# Side-chain preferences of a minibinder against a NADAR domain protein

The target was a NADAR domain-containing protein from the Patescibacteria group, or possibly a single domain of it. Its site comprised a helix near the N-terminus, a lysine-rich stretch of loop and helix, and neighbouring loops bearing aromatic, aliphatic and proline side chains.

Target sequence: MLPLEIFYIYFSPYTAHAIEIDGVVYPTLEHAYQCARYTDPKIIAEIISAKSPVKAWKASSKYKHLQIPEFKTGEHKLKIMEKLMRLKTEQHEEIQKALIDSGDLEIVKHIVTPPPGDSFWDDGEDGKGLNHIGKIWMKIREGLIDAT

Starting minibinder, 87 residues: MSVAEKLRAMLEALEEKGKGVSEDNKEDTEELAGFARRMLEDLEEKIKNGDISPEGQPKFEYITLAAILFLKSHIIAVLAIDELERQ

In silico complex, binder last:
């Protein structure tokens, strides 16, 4: 299993690996993911200007009742998250290297804070969470290794 | 060093580094540091009192490490974003 420190340096949505989309710079993957919930440019600007990924998440939480309907589905959440994780990989050579260097180790996003949710993104308190972040990273890694 | 001693050294270094965050981020940083510190102190107390099984101790150590690393990730991100804004 991938060491926890490696996950928090490279693979967490909170790492300082900015993502550029159509000339717009998002300071972290978390900023970009939370912005994708909205079409209102004022909400998007508030989230982009957040001074931390924690604040980006909090800013988005205030407006969650205004998110696009597609974000109510796991399918859309997975689609958007994978797109952003691929952009992070494409735009940052150290992420590419970290994925290749991780070899065949299982990548897991471990739950760090209560309360329990549905554990869609992480492993959950009982280790039975869906770990979709880890699954997407392993899928991207497989594609990188195959292309070499 | 024991695992708990290593975790404490990590947390103390991060608490010092966290003093460098901007005013906007101090409250969130202190909140995350406080959470990590509470988890570490609970672990240390359980070990001291013998209230933790040999099977349970690695699990509590792992969760405590995760909280400390989350704090680390936050501090690194905040400092990086602050630096970008100065440019």
């Amino acid at each position: 299993m991938l060491p926890l420190e490696i996950f928090y340096i490279y693979f967490s949505p909170y790492t300082a690996h900015a993502i550029e989309i159509d000339g717009v710079v998002y300071p972290t993957l978390e900023h970009a993911y939370q912005c994708a919930r909205y079409t209102d440019p004022k909400i998007i600007a508030e989230i982009i200007s957040a001074k931390s990924p924690v604040k980006a998440w909090k800013a988005s939480s205030k407006y969650k009742h205004l998110q696009i309907p597609e974000f109510k589905t796991g399918e859309h959440k997975l689609k958007i998250m994978e797109k952003l994780m691929r952009l992070k990989t494409e735009q940052h050579e150290e992420i590419q290297k970290a994925l290749i260097d991780s070899g065949d180790l299982e990548i897991v996003k471990h739950i760090v804070t209560p309360p329990p949710g549905d554990s869609f993104w992480d492993d959950g308190e009982d280790g039975k969470g869906l770990n979709h972040i880890g699954k997407i990273w392993m899928k991207i890694r497989e594609g990188l290794i195959d292309a070499t | 060093m024991s695992v708990a001693e290593k975790l404490r050294a990590m947390l103390e270094a991060l608490e010092e580094k966290g003093k460098g965050v901007s005013e906007d981020n101090k409250e969130d940083t202190e909140e995350l540091a406080g959470f990590a510190r509470r988890m570490l102190e609970d672990l240390e107390e359980k070990i001291k009192n013998g209230d933790i099984s040999p099977e349970g101790q690695p699990k509590f150590e792992y969760i405590t490490l995760a909280a400390i690393l989350f704090l680390k990730s936050h501090i690194i991100a905040v400092l990086a974003i602050d630096e970008l804004e100065r440019q």

All structures and binding effects described here were inferred by computation, not measured.

In the starting model, the binder's third helix supplied most of the nonpolar contact, with Leu69 and Phe70 against target Tyr8. From its second helix, Asp28 formed salt bridges with target Lys55 and Lys58. Each design was made by mutating the best binder so far, called the reference, and was compared with it.

## Around the target's Lys51 loop

For the starting binder, alanine 77 to isoleucine was predicted to hinder binding. The larger side chain kept alanine's contact with target Pro53 and reached target Ala16, but among other shifts, binder Asn25 lost its hydrogen bond to the target's Lys51 backbone. This part of the third helix may have had too little room for a branched residue.

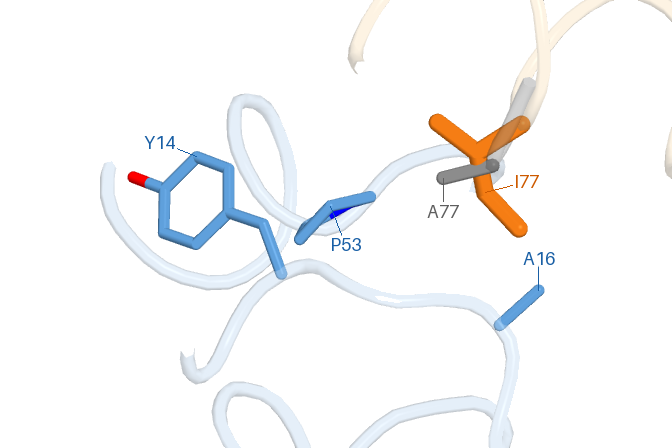
Alanine 77 to isoleucine, with the old side chain in gray, the new one in orange, and target Tyr14, Ala16 and Pro53 in blue. These views use one predicted model apiece and draw its polar contacts as dashes; some don't hold up in repeat predictions, and the text doesn't count them.

Carrying glutamate 85 to arginine, the design was a stronger predicted binder and became the reference. Near the end of the third helix, glutamate had formed a salt bridge with target Lys51. Arginine instead hydrogen-bonded to the backbone of target Ile48, Ser49 and Ala50. Backbone carbonyls there would plausibly suit a hydrogen-bond donor better than an acid.

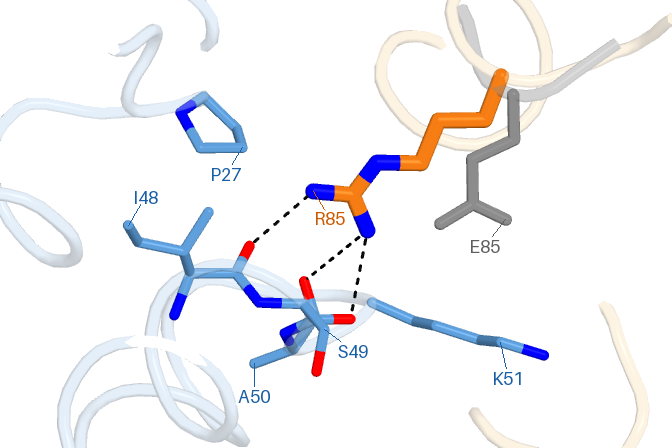
Glutamate 85 to arginine, beside target Ile48, Ser49, Ala50 and Lys51.

Computed binding worsened with asparagine 25 to histidine. In the reference, this second-helix asparagine only grazed target Lys51, Ser52 and Lys55. Histidine settled against Lys51 while binder Ile81 lost contact with it, so the ring may have displaced a more useful interaction.

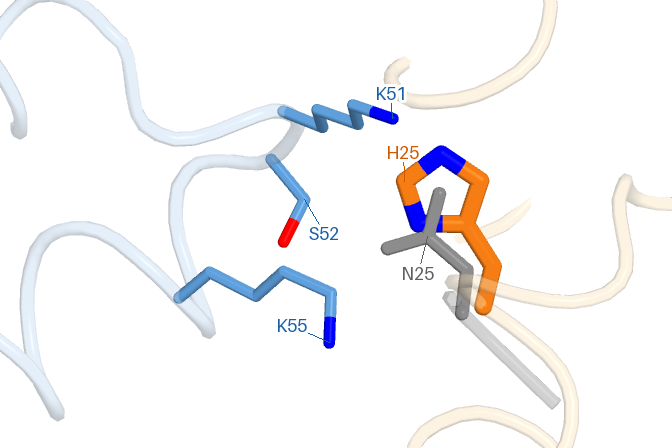
Asparagine 25 to histidine, near target Lys51, Ser52 and Lys55.

With arginine 85 to asparagine, the target was expected to be held about equally tightly, and arginine was retained. Asparagine gave up the backbone hydrogen bonds and only brushed target Lys51, while binder Asn25 regained its bond to that residue's backbone. Either this compensated, or the earlier gain owed much to simply removing glutamate.

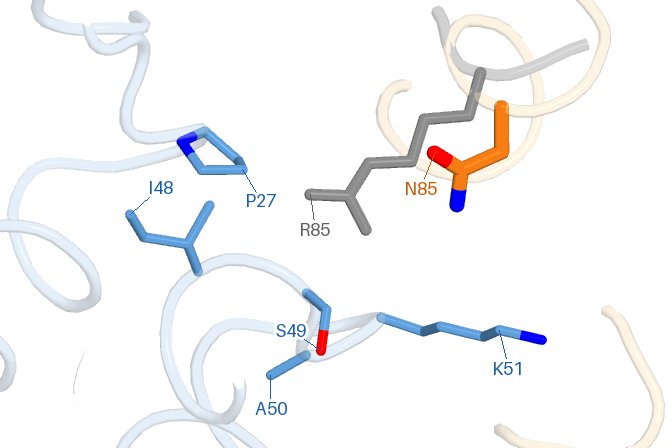
Arginine 85 to asparagine, beside target Ile48, Ser49, Ala50 and Lys51.

## The target's nonpolar patches at Val112, Leu4 and Pro27

Phenylalanine 35 to isoleucine was roughly binding-neutral in the model and was not kept. The second-helix ring had rested on target Thr113 and Pro114, whereas isoleucine scarcely reached Thr113. Those ring contacts therefore seemed to contribute little.

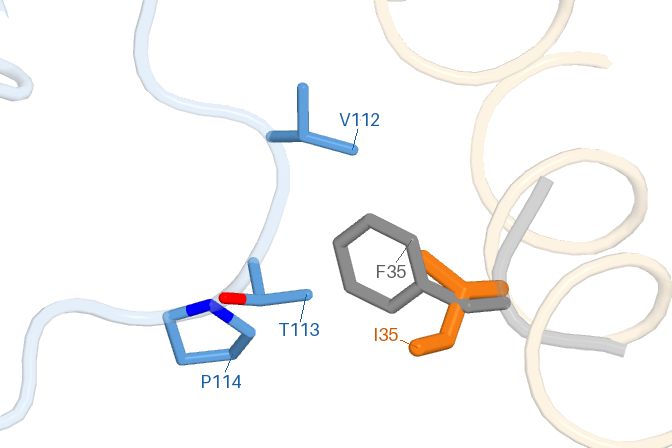
Phenylalanine 35 to isoleucine, facing target Val112, Thr113 and Pro114.

Carrying leucine 65 to methionine, the binder was predicted to be much like the reference, so leucine stayed. Both side chains reached from the third helix to target Leu4, consistent with one nonpolar group substituting for another.

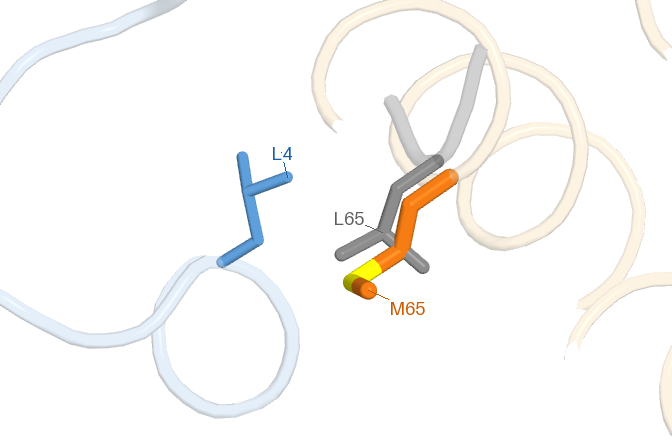
Leucine 65 to methionine, next to target Leu4.

Modelled binding worsened with isoleucine 81 to methionine. The longer side chain, late in the third helix, added target His31 and Ser52 to existing contacts with Pro27 and Lys51. One turn away, however, binder Arg85 lost its hydrogen bond to target Ile48 and its packing against Ser49. Crowding, or the cost of ordering a flexible chain, may have outweighed the added contact.

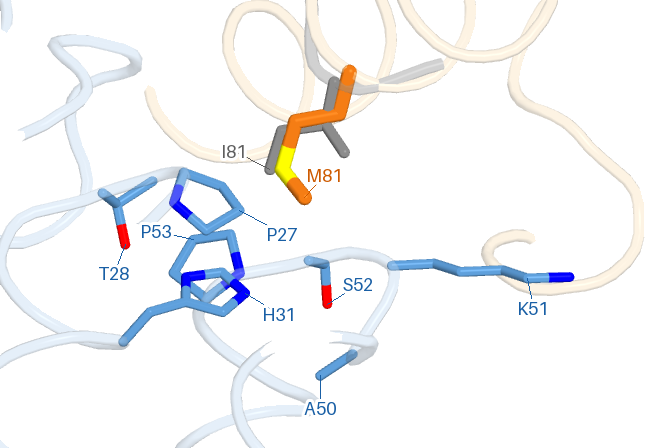
Isoleucine 81 to methionine, among target Pro27, His31, Lys51 and Ser52.

Had phenylalanine 35 to tyrosine been adopted, the predicted hold on the target would have been about the same. Tyrosine preserved the contacts with target Thr113 and Pro114, and both touched Val112 and hydrogen-bonded to its backbone. The new bond may only have replaced bonds to water.

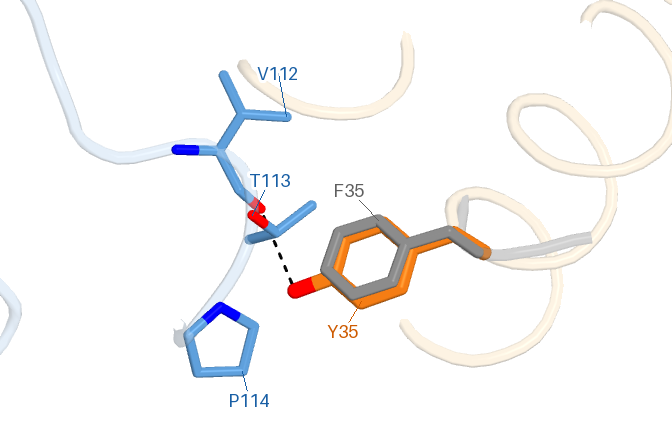
Phenylalanine 35 to tyrosine, facing target Val112, Thr113 and Pro114.

For this binder, phenylalanine 70 to tryptophan was computed to hinder binding. From the middle of the third helix, phenylalanine had nestled among target Tyr8, Tyr14, Val112 and Pro115. Tryptophan retained only Val112, suggesting that its larger ring did not fit the same recess.

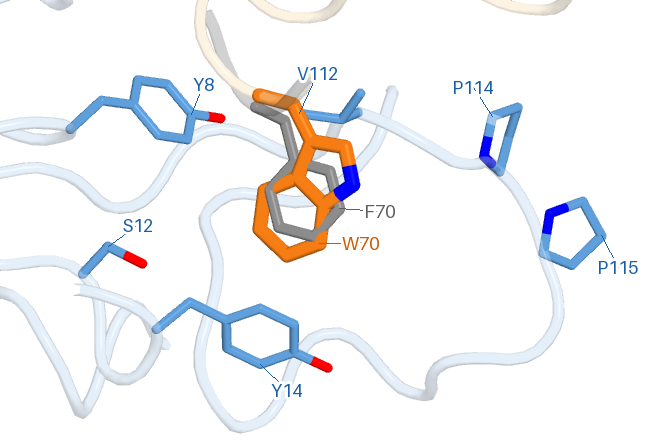
Phenylalanine 70 to tryptophan, among target Tyr8, Tyr14, Val112 and Pro115.

The design carrying alanine 67 to methionine was expected to bind about as well as the reference and was set aside. Methionine made fuller contact from the third helix to target Val112, which alanine had hardly reached. Elsewhere, binder Ala66 gained target Leu4 and binder Phe35 lost target Thr113, so the changes may have cancelled.

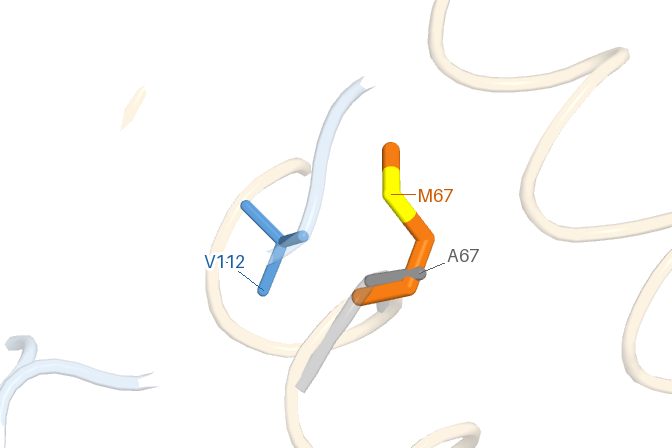
Alanine 67 to methionine, next to target Val112.

Predicted binding held with leucine 65 to phenylalanine, and the reference was unchanged. The ring lay against target Leu4 as leucine and methionine had, while binder Ser73 lost contact with target Tyr8. Position 65 appeared tolerant of different nonpolar shapes.

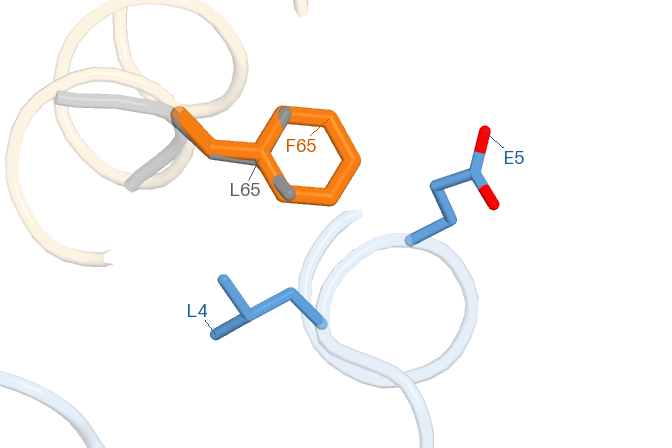
Leucine 65 to phenylalanine, near target Leu4 and Glu5.

## Along the binder's third helix

With glutamate 31 to tryptophan and serine 73 to threonine together, the target was predicted to be held more tightly, and both mutations entered the reference. Serine had touched target Tyr8, whereas threonine hydrogen-bonded to its backbone and lay against target Tyr14 and Thr15, a setting suited to a hydroxyl paired with a methyl group. On the second helix, tryptophan gave up glutamate's salt bridge to target Lys58 and only skimmed target Thr113. Neither mutation was tested alone, so the gain could not be assigned to either.

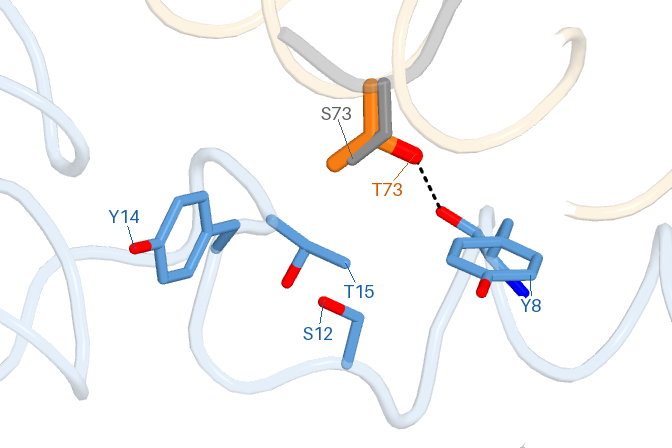
Serine 73 to threonine, beside target Tyr8, Ser12, Tyr14 and Thr15.

In this new background, alanine 77 to isoleucine was predicted to hinder binding severely. Isoleucine extended beyond target Pro53 to Ala16 and Thr28, while binder Thr73 lost target Thr15 and binder Ile81 lost target Ser52. Losses one turn to either side suggested that the added bulk wedged the helix away from the target.

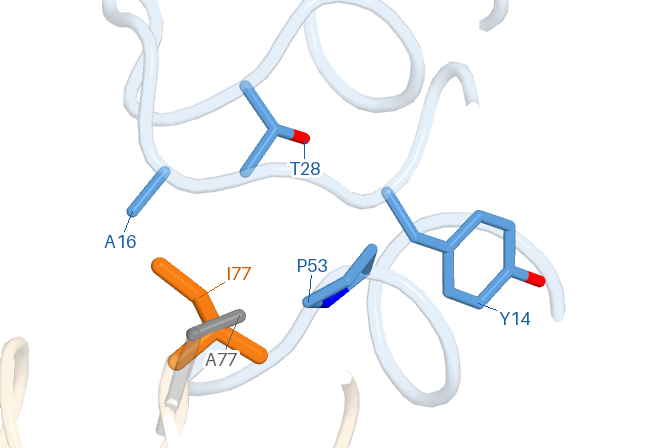
Alanine 77 to isoleucine, among target Tyr14, Ala16, Thr28 and Pro53.

Carrying valine 78 to alanine, the design was a stronger computed binder and became the reference. Neither side chain made more than glancing contact with target Lys51 and Ser52. However, binder Asn25 gained contact with Lys51 and a hydrogen bond to Ser52, and binder Ala66 replaced Phe70 against target Val112. The benefit was probably indirect, with the smaller residue letting its neighbours settle.

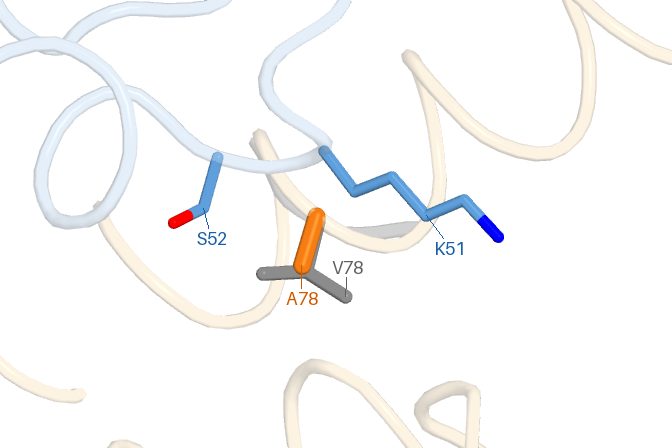
Valine 78 to alanine, near target Lys51 and Ser52.

Modelled binding held with isoleucine 81 to valine, and isoleucine was kept. Valine lost target Ser52 but retained Pro27 and Lys51, and binder Leu84 also reached Pro27. Taken with the methionine result, this suggested a preference for compact, branched side chains.

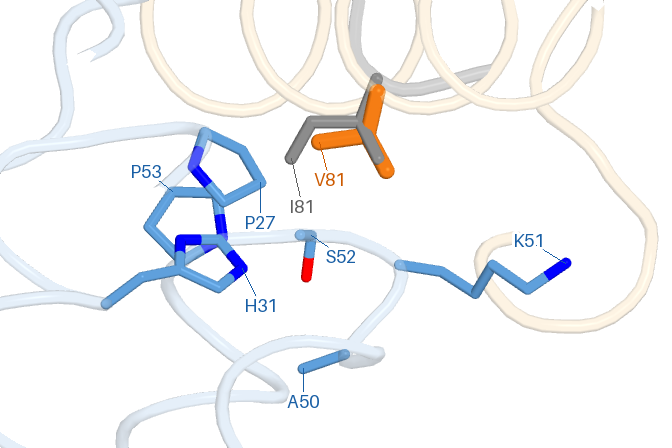
Isoleucine 81 to valine, among target Pro27, Lys51 and Ser52.

With isoleucine 63 to aspartate, the target was expected to be held more tightly, and the mutation was adopted. Early in the third helix, isoleucine had made only faint contact with target Val112. Aspartate sat against that residue and hydrogen-bonded to target His110, which lost its bond to binder Tyr62. Binder Met39 also reached Val112, and binder Phe70 met target Ile111. The carboxylate may have been a better partner for the histidine than the tyrosine hydroxyl was.

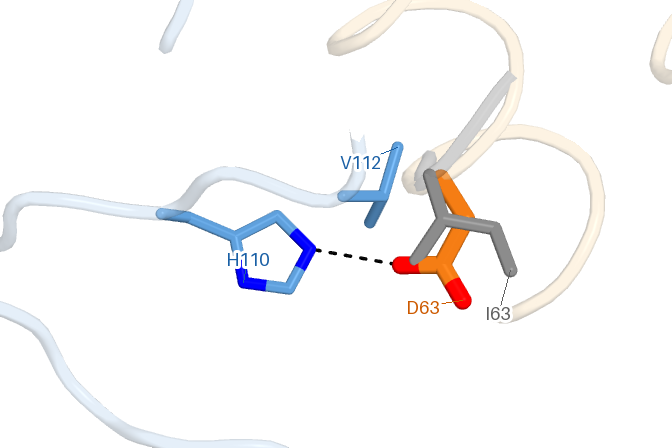
Isoleucine 63 to aspartate, beside target His110 and Val112.

## The interface as a whole

The best design combined Trp31, Asp63, Thr73, Ala78 and Arg85. Its predicted binding was far better than that of the start, and its interface was modelled with confidence.

Final sequence: MSVAEKLRAMLEALEEKGKGVSEDNKEDTEWLAGFARRMLEDLEEKIKNGDISPEGQPKFEYDTLAAILFLKTHIIAALAIDELRRQ

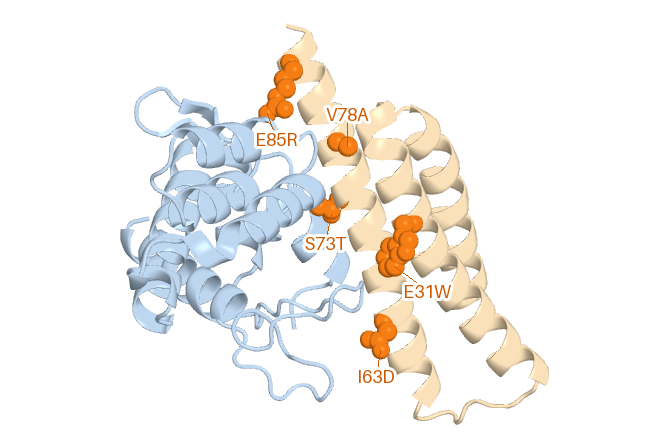
The final complex, with the target in pale blue, the binder in pale orange, and side chains that differ from the start as orange spheres.

The predictions favored a third helix with a closely fitted nonpolar face: phenylalanine at 70 against target Tyr8 and Tyr14, alanine at 77 against target Pro53, another alanine at 78, and isoleucine or valine at 81 against target Pro27. Polar groups were favored toward the ends, with aspartate at 63 for target His110 and arginine or asparagine at 85 near the target's Lys51 loop. Binder Thr73 and Trp31 were supported only as a pair. Binder Asp24 and Asp28 met the target's lysines, and binder Tyr62 and Leu69 covered target Leu4, although none of these was varied.

Binder positions 35, 65 and 67 accepted the other nonpolar or aromatic residues tried, without predicted gain. The predictions disfavored glutamate at 85 and bulkier or longer residues where the fit seemed close: histidine at 25, tryptophan at 70, methionine at 81 and, above all, isoleucine at 77.